Mutating a minibinder against a thiol:disulfide interchange protein

The starting design is an 86-residue minibinder that rests four strands against a thiol:disulfide interchange protein from unclassified Betaproteobacteria. Every structure and binding effect described here is predicted by computation, and none is measured.

Target sequence: MNAILSNPNCPYCKRFEEDLAKLDDITVYILPWAVVKPESVRQAKAVWCSKDRVKAWNDLMFRRIEPQAPTDCDNPIEKIIEFGRNLGANSTPTWFVETGERYSGAMPLEEVRKLLDGASPPKR

Starting design: GSVFLIVAFKTNNGGKSKQYRIDSDDSDSEILKTLKEFVSKVEKLKKNPDVKSVSIAVLGPDKKLFDKALKKLRSKFSKDEFIAIN

The two are predicted to dock like this:
């Protein structure tokens, strides 16, 4: 399992997620980290409140389709903001691997592959 | 499937995290041991005067295991103290 603090108004986040989608052997959890702009908060909440959160997120990130769901459902968006701050994240994307090691910024897939292979704990 | 439990915490020296993993292949005793270790770590961090803030997340695709982890967490922490994403 790998997790990314990602922002819908960050071009580096969009590019990084597009690149990661090319890998078919990893699972990536997107934590919408809606810092800085009220627009990011509204978008992240609307994605969360959508029937299909994955589709809504991908439509926003890759197709610039604004989510149409309301923003008033029970959602973790403010908790995710606090979580990222407690991690010490100061940029997007910020991501971490199964061992809990944290990385800042987008990077080439070749580099990502090396970090993922080195960080995967043996299941023996 | 797997479920991951993550505690993020802020000190004067910056933010840190620790991650715990439970798998559907683990025995019930192994799962309980890991959940108890996670709870103990969070409780110790909350008592540590150098720790300014603590956040908890539970992530993973395995619904049955996820619900088991949530049940343990809700017995020790309020719903407002953690993020849960399945």
């Amino acid at each position: 399992m790998n997790a990314i603090l990602s922002n819908p108004n960050c071009p580096y986040c969009k590019r990084f997620e597009e690149d990661l989608a090319k890998l078919d052997d990893i699972t990536v959890y997107i934590l919408p980290w809606a810092v800085v702009k009220p627009e990011s908060v509204r978008q992240a909440k609307a994605v969360w409140c959508s029937k299909d959160r994955v589709k809504a997120w991908n439509d926003l990130m890759f197709r610039r389709i604004e989510p149409q769901a309301p923003t008033d459902c029970d959602n973790p968006i403010e908790k995710i903001i606090e979580f990222g701050r407690n991690l010490g994240a100061n940029s997007t994307p910020t991501w971490f691997v199964e061992t809990g090691e944290r990385y800042s910024g987008a990077m080439p897939l070749e580099e990502v592959r090396k970090l993922l292979d080195g960080a995967s704990p043996p299941k023996r | 499937g797997s479920v991951f439990l993550i505690v993020a915490f802020k000190t004067n020296n910056g933010g840190k995290s620790k991650q715990y993993r439970i798998d559907s292949d683990d025995s019930d005793s192994e799962i309980l041991k890991t959940l108890k270790e996670f709870v103990s770590k969070v409780e110790k961090l909350k008592k540590n005067p150098d720790v300014k803030s603590v956040s908890i997340a539970v992530l993973g695709p395995d619904k049955k295991l996820f619900d088991k982890a949530l049940k343990k967490l809700r017995s020790k922490f309020s719903k407002d103290e953690f993020i849960a994403i399945n």

The binder's Ile6, Ala8, Ser55, Ala57 and Ile83 gather around target Phe83, while its Ser53 and Ser55 hydrogen-bond to target Asn86. Binder Ile85 lies against target Tyr29 and Trp48, and the second strand reaches target Glu98.

Binder Phe9, in the first strand, only grazes target Asn86. What follows from mutating phenylalanine 9 to glutamate?

Prediction: Computed binding goes down. Glu9 makes the same marginal contact, so the cause may lie within the binder, whose fold could prefer a large hydrophobic residue here.

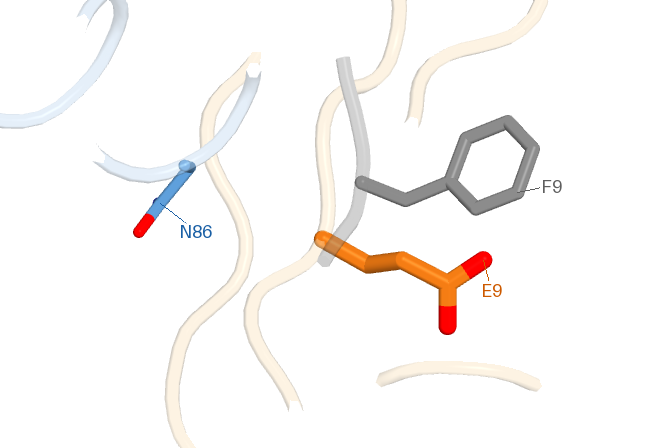
Phenylalanine 9 to glutamate beside target Asn86, with the old side chain gray, the new one orange and the target blue. These views use one predicted model apiece and draw its polar contacts as dashes; the description keeps to bonds found in a majority of the models.

In the fourth strand, binder Ile83 sits against target Lys79, Ile80 and Phe83. How does isoleucine 83 to proline fare?

Prediction: This variant is a much poorer predicted binder. Pro83 keeps the first two contacts but loses target Phe83. Lacking a backbone NH, proline may also distort the strand.

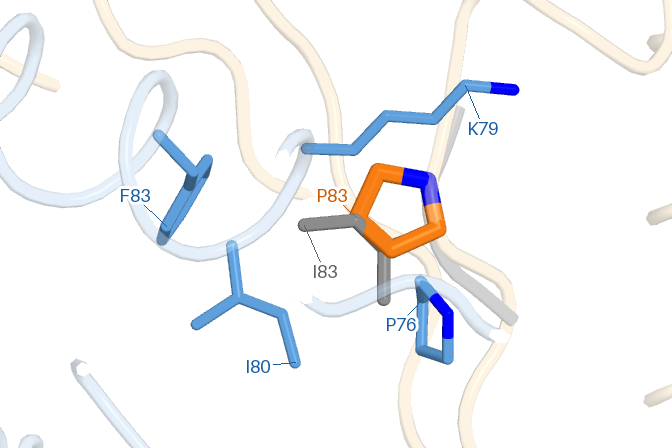
Isoleucine 83 to proline, with target Pro76, Lys79, Ile80 and Phe83.

Binder Lys10, in the first strand, leans on target Asn86. What does lysine 10 to arginine do?

Prediction: It is expected to enhance affinity, and it is carried forward. Arg10 keeps that contact, hydrogen-bonds to Asn86 and forms a salt bridge with target Glu82. Its broad guanidinium group probably engages both partners more easily than lysine's single amine can.

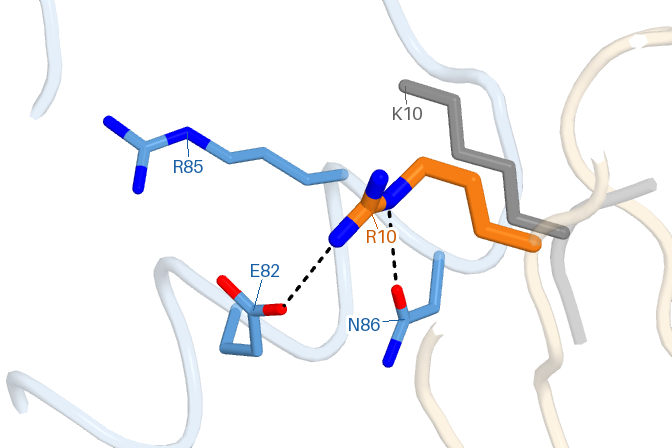
Lysine 10 to arginine, with target Glu82, Arg85 and Asn86.

In the best design so far, third-strand Ser53 hydrogen-bonds to target Glu82 and Asn86. What about serine 53 to histidine?

Prediction: The modelled interaction gets much weaker. His53 hardly reaches either partner, binder Arg10 loses its salt bridge, and binder Ser55 no longer nestles against target Asn86. The ring seems too bulky for this polar cluster.

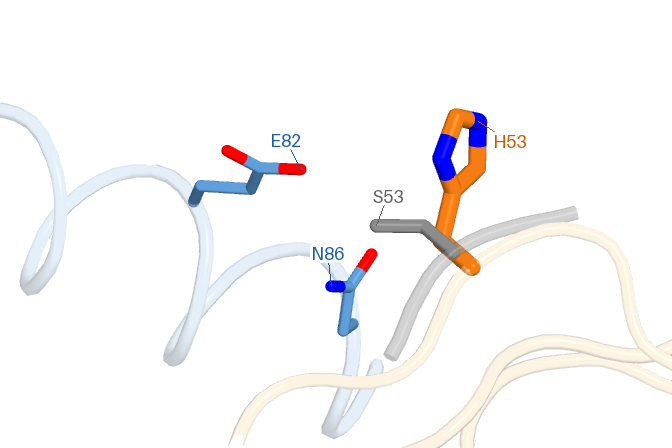
Serine 53 to histidine, with target Glu82 and Asn86.

Asp80, in a binder loop, just brushes target Lys79. Does aspartate 80 to alanine matter?

Prediction: Computed binding is essentially unchanged. Ala80 is equally peripheral, and a new salt bridge from the binder's own Lys79 to target Asp74 brings no evident benefit.

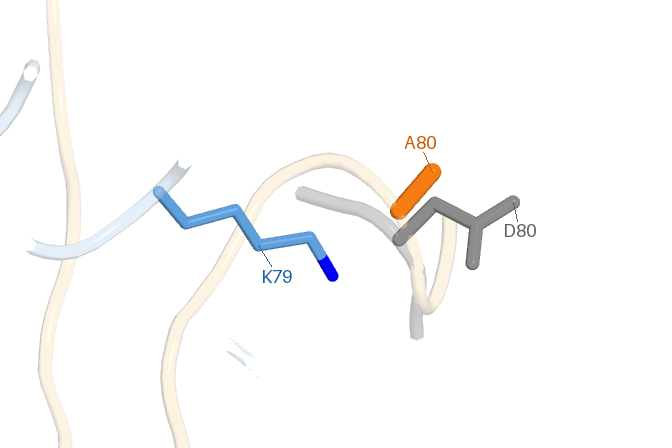
Aspartate 80 to alanine, beside target Lys79.

Binder Ile6, in the first strand, contacts target Phe83 and Phe96. What is the effect of isoleucine 6 to tyrosine?

Prediction: The variant is a better predicted binder, so Tyr6 joins Arg10. It touches the same two residues, while binder Arg21 loses its salt bridge to target Glu98. An aromatic ring may fit the two phenylalanines better, though the contacts alone do not explain the gain.

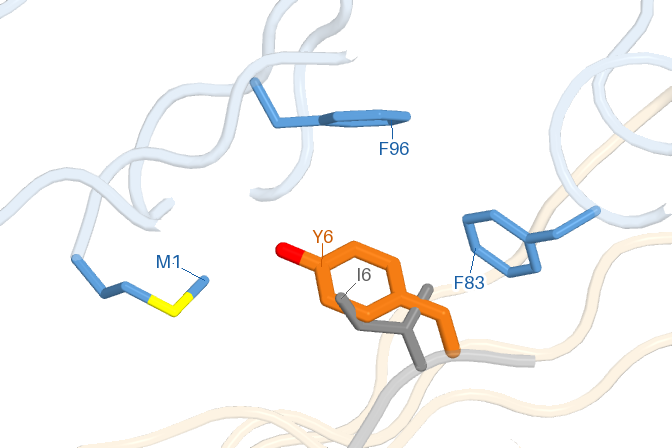
Isoleucine 6 to tyrosine, with target Met1, Phe83 and Phe96.

Binder Asp80 still lies at the fringe of target Lys79. What if its charge is reversed, with aspartate 80 to arginine?

Prediction: The modelled interaction is about as strong as before. Arg80 stays at the fringe, and shifts elsewhere may cancel out. Binder Arg21 regains its salt bridge and binder Pro61 meets target Tyr29, but Arg10's salt bridge and Phe9's backbone hydrogen bond to target Asn86 disappear.

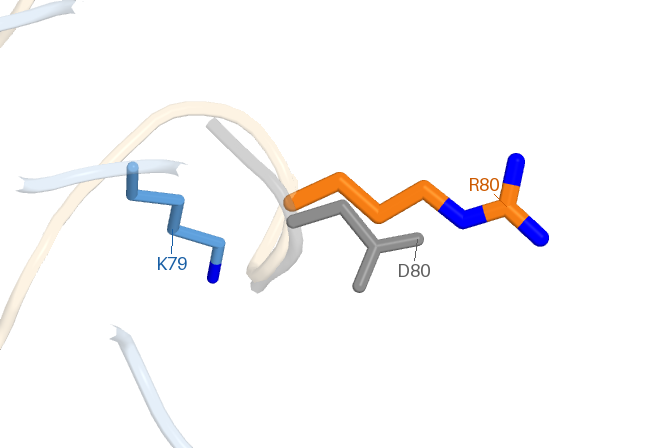
Aspartate 80 to arginine, beside target Lys79.

Asp23, in the binder's second strand, has no lasting contact with the target. How does aspartate 23 to lysine compare?

Prediction: The mutation is predicted to be harmless, without helping. Binder Arg21 pairs with target Glu98, but Lys23 finds no steady partner, which probably makes its charge unimportant.

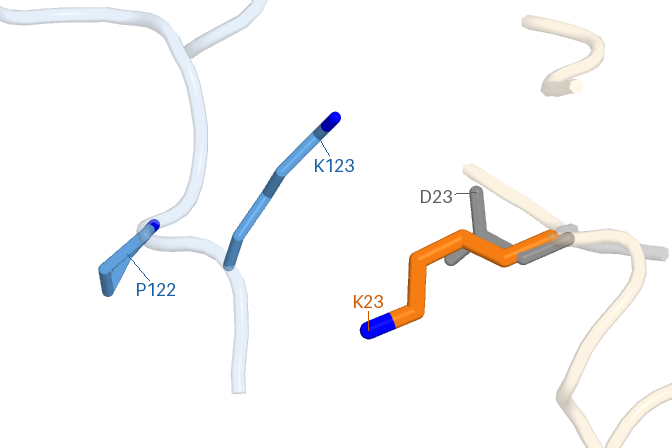
Aspartate 23 to lysine, with target Pro122 and Lys123.

In the same strand, binder Gly15 skims target Asn86, Leu87 and Gly88, while binder Gln19 hydrogen-bonds to the backbone of target Glu98 and touches target Gly100. What comes of glycine 15 to leucine with glutamine 19 to histidine?

Prediction: Computed binding goes down sharply. Leu15 settles against target Asn86 and Leu87, and His19 hydrogen-bonds to the backbone of target Thr99 and Gly100. Although binder Arg21 regains its salt bridge, binder Phe9 loses its backbone bond, and Arg10 loses both its salt bridge and its packing against target Asn86. Disturbing that cluster may be the cost, but neither mutation can be singled out.

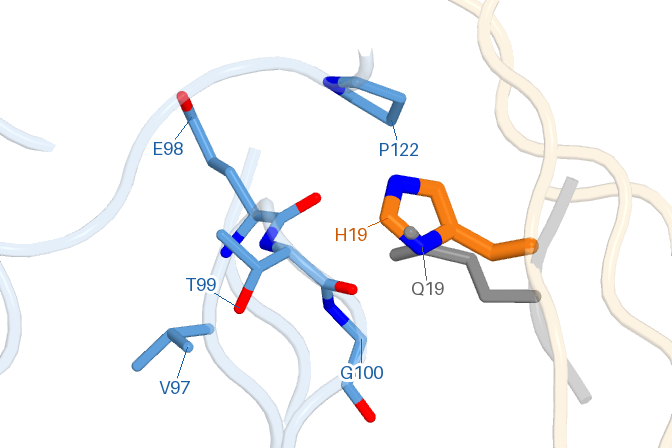
Glutamine 19 to histidine, with target Glu98, Thr99 and Gly100.

With binder Gln19 again on target Glu98 and Gly100, and Asp80 grazing target Lys79, what do glutamine 19 to serine and aspartate 80 to tryptophan do together?

Prediction: The pair is expected to reduce affinity. Ser19 hydrogen-bonds to the backbone of target Glu98 and Thr99, and Trp80 rests on target Asp74. Binder Tyr6 and Leu59 also gain contacts, with target Val97 and Phe96 respectively. These contacts do not explain the decline or show which mutation causes it.

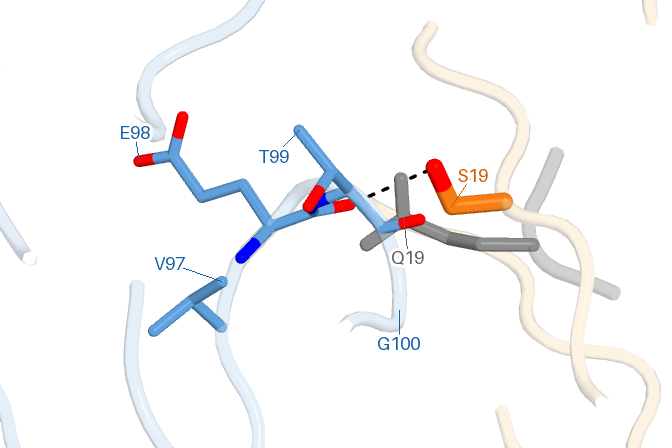
Glutamine 19 to serine, with target Val97, Glu98, Thr99 and Gly100.

Asp25, in a binder loop, forms a salt bridge with target Arg124. What happens with aspartate 25 to lysine?

Prediction: Computed binding holds steady, although Lys25 has no lasting target contact. The lost bridge involves the very end of the target chain, where mobility and water may make it worth little.

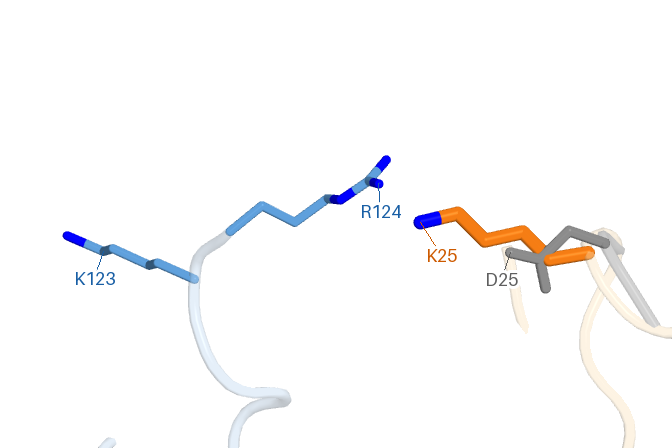
Aspartate 25 to lysine, with target Lys123 and Arg124.

Binder Tyr6 lies on target Phe83 and Phe96, and binder Ile83 on target Lys79, Ile80 and Phe83. How does tyrosine 6 to glutamate plus isoleucine 83 to methionine turn out?

Prediction: The combination is predicted to be very harmful. Met83 keeps the same partners, while Glu6 touches target Phe83 and Leu87. Hydrogen bonds from binder Gln19 to target Glu98 and from binder Gly60 to target Tyr29 vanish. A charge on a hydrophobic patch is a plausible cause, though methionine may contribute.

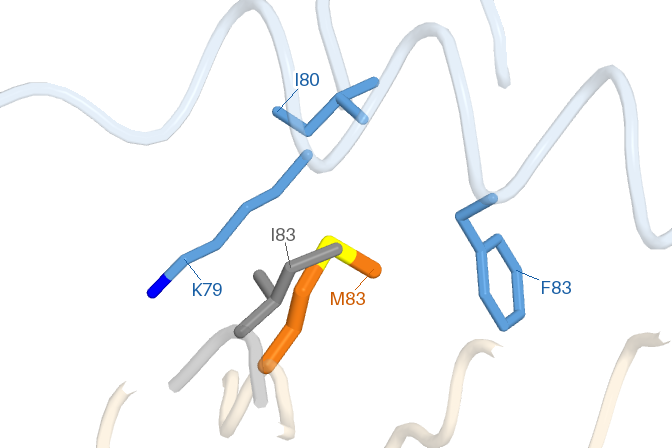
Isoleucine 83 to methionine, with target Lys79, Ile80 and Phe83.

Ala57, in the binder's third strand, touches target Phe83, and Ile85, in its fourth, touches target Tyr29 and Trp48. What results from alanine 57 to leucine with isoleucine 85 to methionine?

Prediction: The modelled interaction gets stronger, and both mutations are kept. Each residue retains its partners and also reaches target Leu31. Binder Ile83 adds target Pro76, while Tyr6 leaves target Phe96. The longer side chains likely fill hydrophobic space, though their separate shares are unknown.

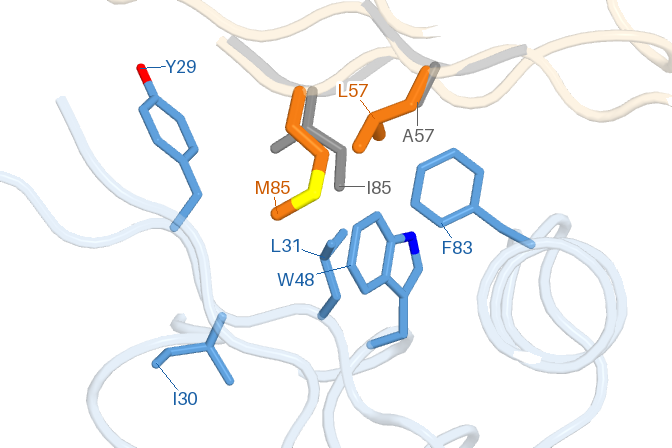
Alanine 57 to leucine and isoleucine 85 to methionine, with target Tyr29, Leu31, Trp48 and Phe83.

Binder Ser2, in the first strand, has no regular target partner, and Asp80 scarcely meets target Lys79. What about serine 2 to lysine with aspartate 80 to lysine?

Prediction: Expected affinity stays level with the best design so far. Lys2 forms a salt bridge with target Glu98, Lys80 remains marginal, and binder Ile83 loses target Pro76. Charge pairing with Glu98 again seems to count for little.

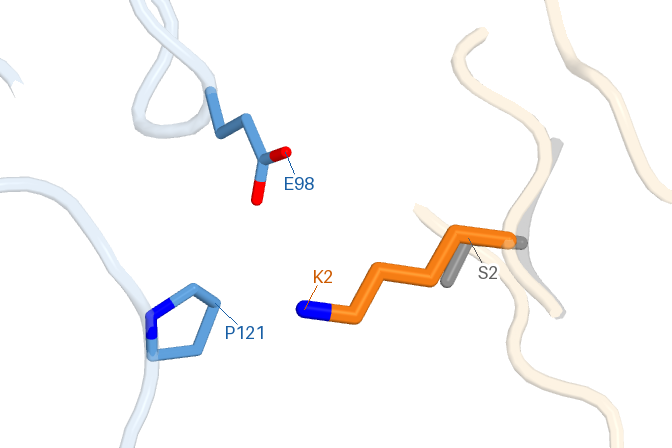
Serine 2 to lysine, with target Glu98 and Pro121.

Binder Tyr6 now rests on target Phe83 alone, and Asp80 still grazes target Lys79. What follows from tyrosine 6 to phenylalanine with aspartate 80 to glycine?

Prediction: This variant is a poorer predicted binder. Phe6 keeps the contact with target Phe83, and Gly80 takes over a backbone hydrogen bond to target Lys79 from binder Phe82. The missing hydroxyl, a more flexible loop or both could be responsible.

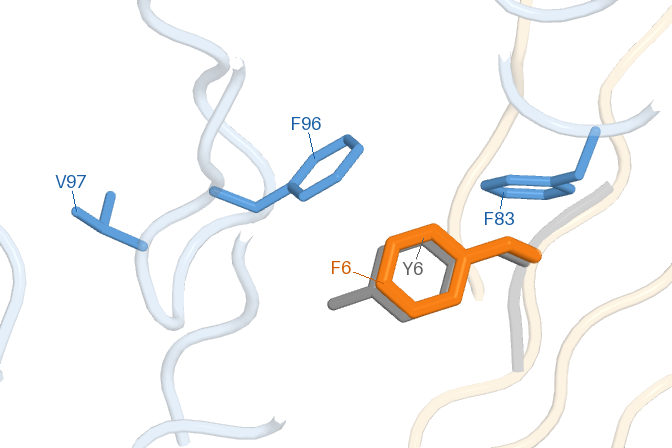
Tyrosine 6 to phenylalanine, with target Phe83, Phe96 and Val97.

Binder Phe9 and target Asn86 share a hydrogen bond between their backbones. How does phenylalanine 9 to tryptophan fare?

Prediction: Computed binding hardly moves, though Trp9 keeps only a glancing contact with Asn86. Set beside the glutamate variant, this suggests that a large aromatic side chain here serves the binder's own structure.

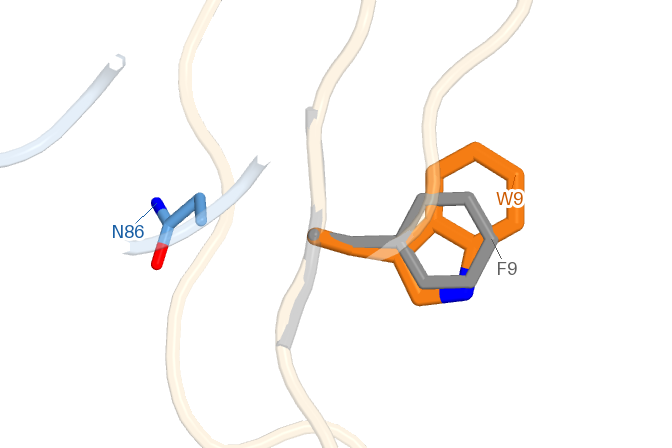
Phenylalanine 9 to tryptophan, beside target Asn86.

Phe82, in a binder loop, hydrogen-bonds through its backbone to target Lys79. What does phenylalanine 82 to tyrosine do?

Prediction: The mutation is predicted to be neutral. Tyr82 makes the same bond, which presumably is indifferent to a hydroxyl on the ring.

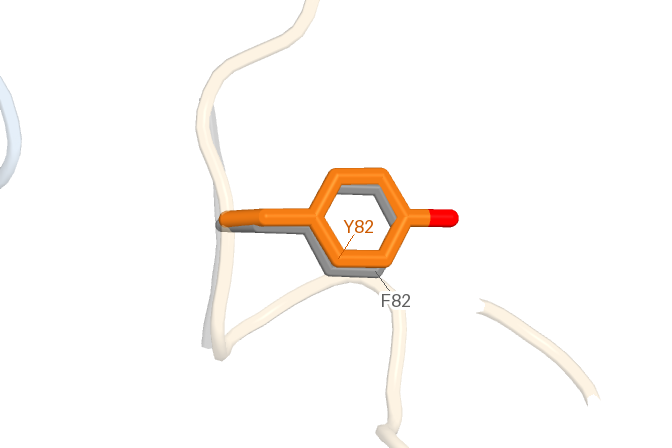
Phenylalanine 82 to tyrosine, with no target residue near enough to draw.

Binder Arg21, in the second strand, now makes only faint contact with target Glu98. What is the effect of arginine 21 to methionine?

Prediction: The modelled interaction keeps roughly its strength. Met21 has no steady target contact, and the binder's own Asn86 loses a backbone hydrogen bond to target Tyr29. Neither contact appears essential.

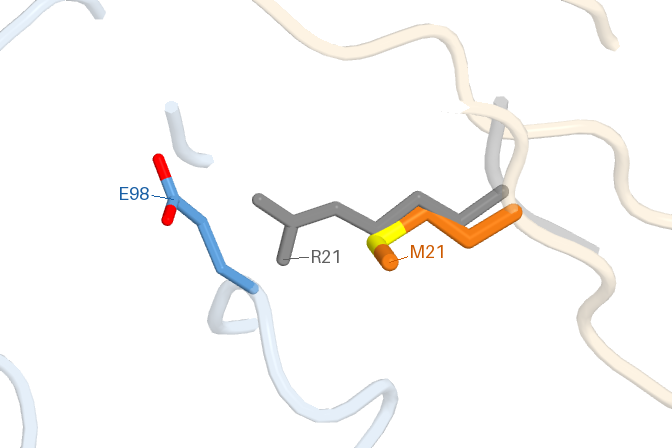
Arginine 21 to methionine, beside target Glu98.

Given binder Phe9's backbone bond to target Asn86 and Asp80's light touch on target Lys79, what happens when phenylalanine 9 to tryptophan accompanies aspartate 80 to lysine?

Prediction: Expected affinity is about the same. Both new residues only skim those partners. Binder Tyr6 regains target Phe96, while binder Asn86 loses its bond to target Tyr29. Both mutations seem tolerated, as they were earlier.

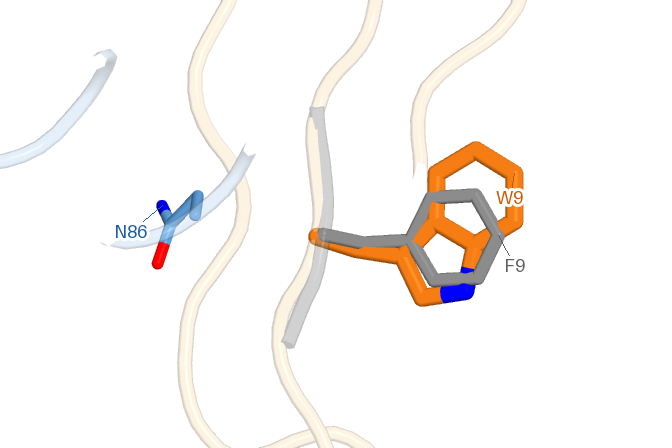
Phenylalanine 9 to tryptophan in the double variant, beside target Asn86.

The best design overall carries isoleucine 6 to tyrosine, lysine 10 to arginine, alanine 57 to leucine and isoleucine 85 to methionine. It is a much better predicted binder than the starting design, and its interface is modelled with confidence.

Final design: GSVFLYVAFRTNNGGKSKQYRIDSDDSDSEILKTLKEFVSKVEKLKKNPDVKSVSILVLGPDKKLFDKALKKLRSKFSKDEFIAMN

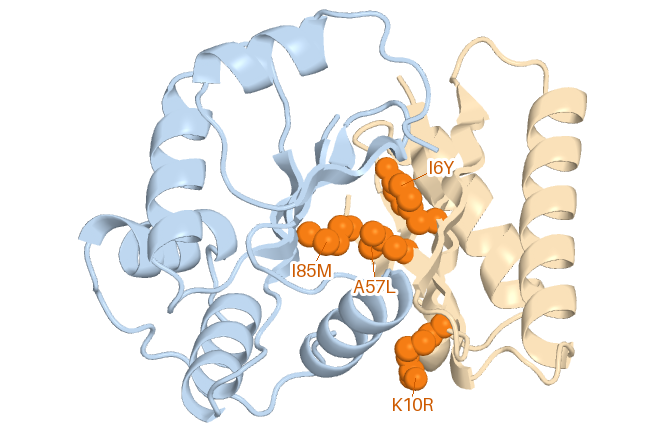
The final complex, with the target pale blue, the binder pale orange and side chains that differ from the start as orange spheres.

The predictions favor a binder that covers the target's hydrophobic surface at Phe83, Leu31, Tyr29 and Trp48. That means tyrosine at binder position 6, isoleucine at 83, and leucine at 57 together with methionine at 85. Alongside, they favor a polar cluster on target Glu82 and Asn86, built from arginine at binder position 10 and a small serine at 53. Position 9 does best with an aromatic residue, while charge changes at binder positions 2, 21, 23, 25 and 80 make little computed difference.

The predictions argue against proline at binder position 83, histidine at 53 and glutamate at 9. Glutamate at 6 and replacements for Gln19 also look risky, though that evidence comes only from paired mutations.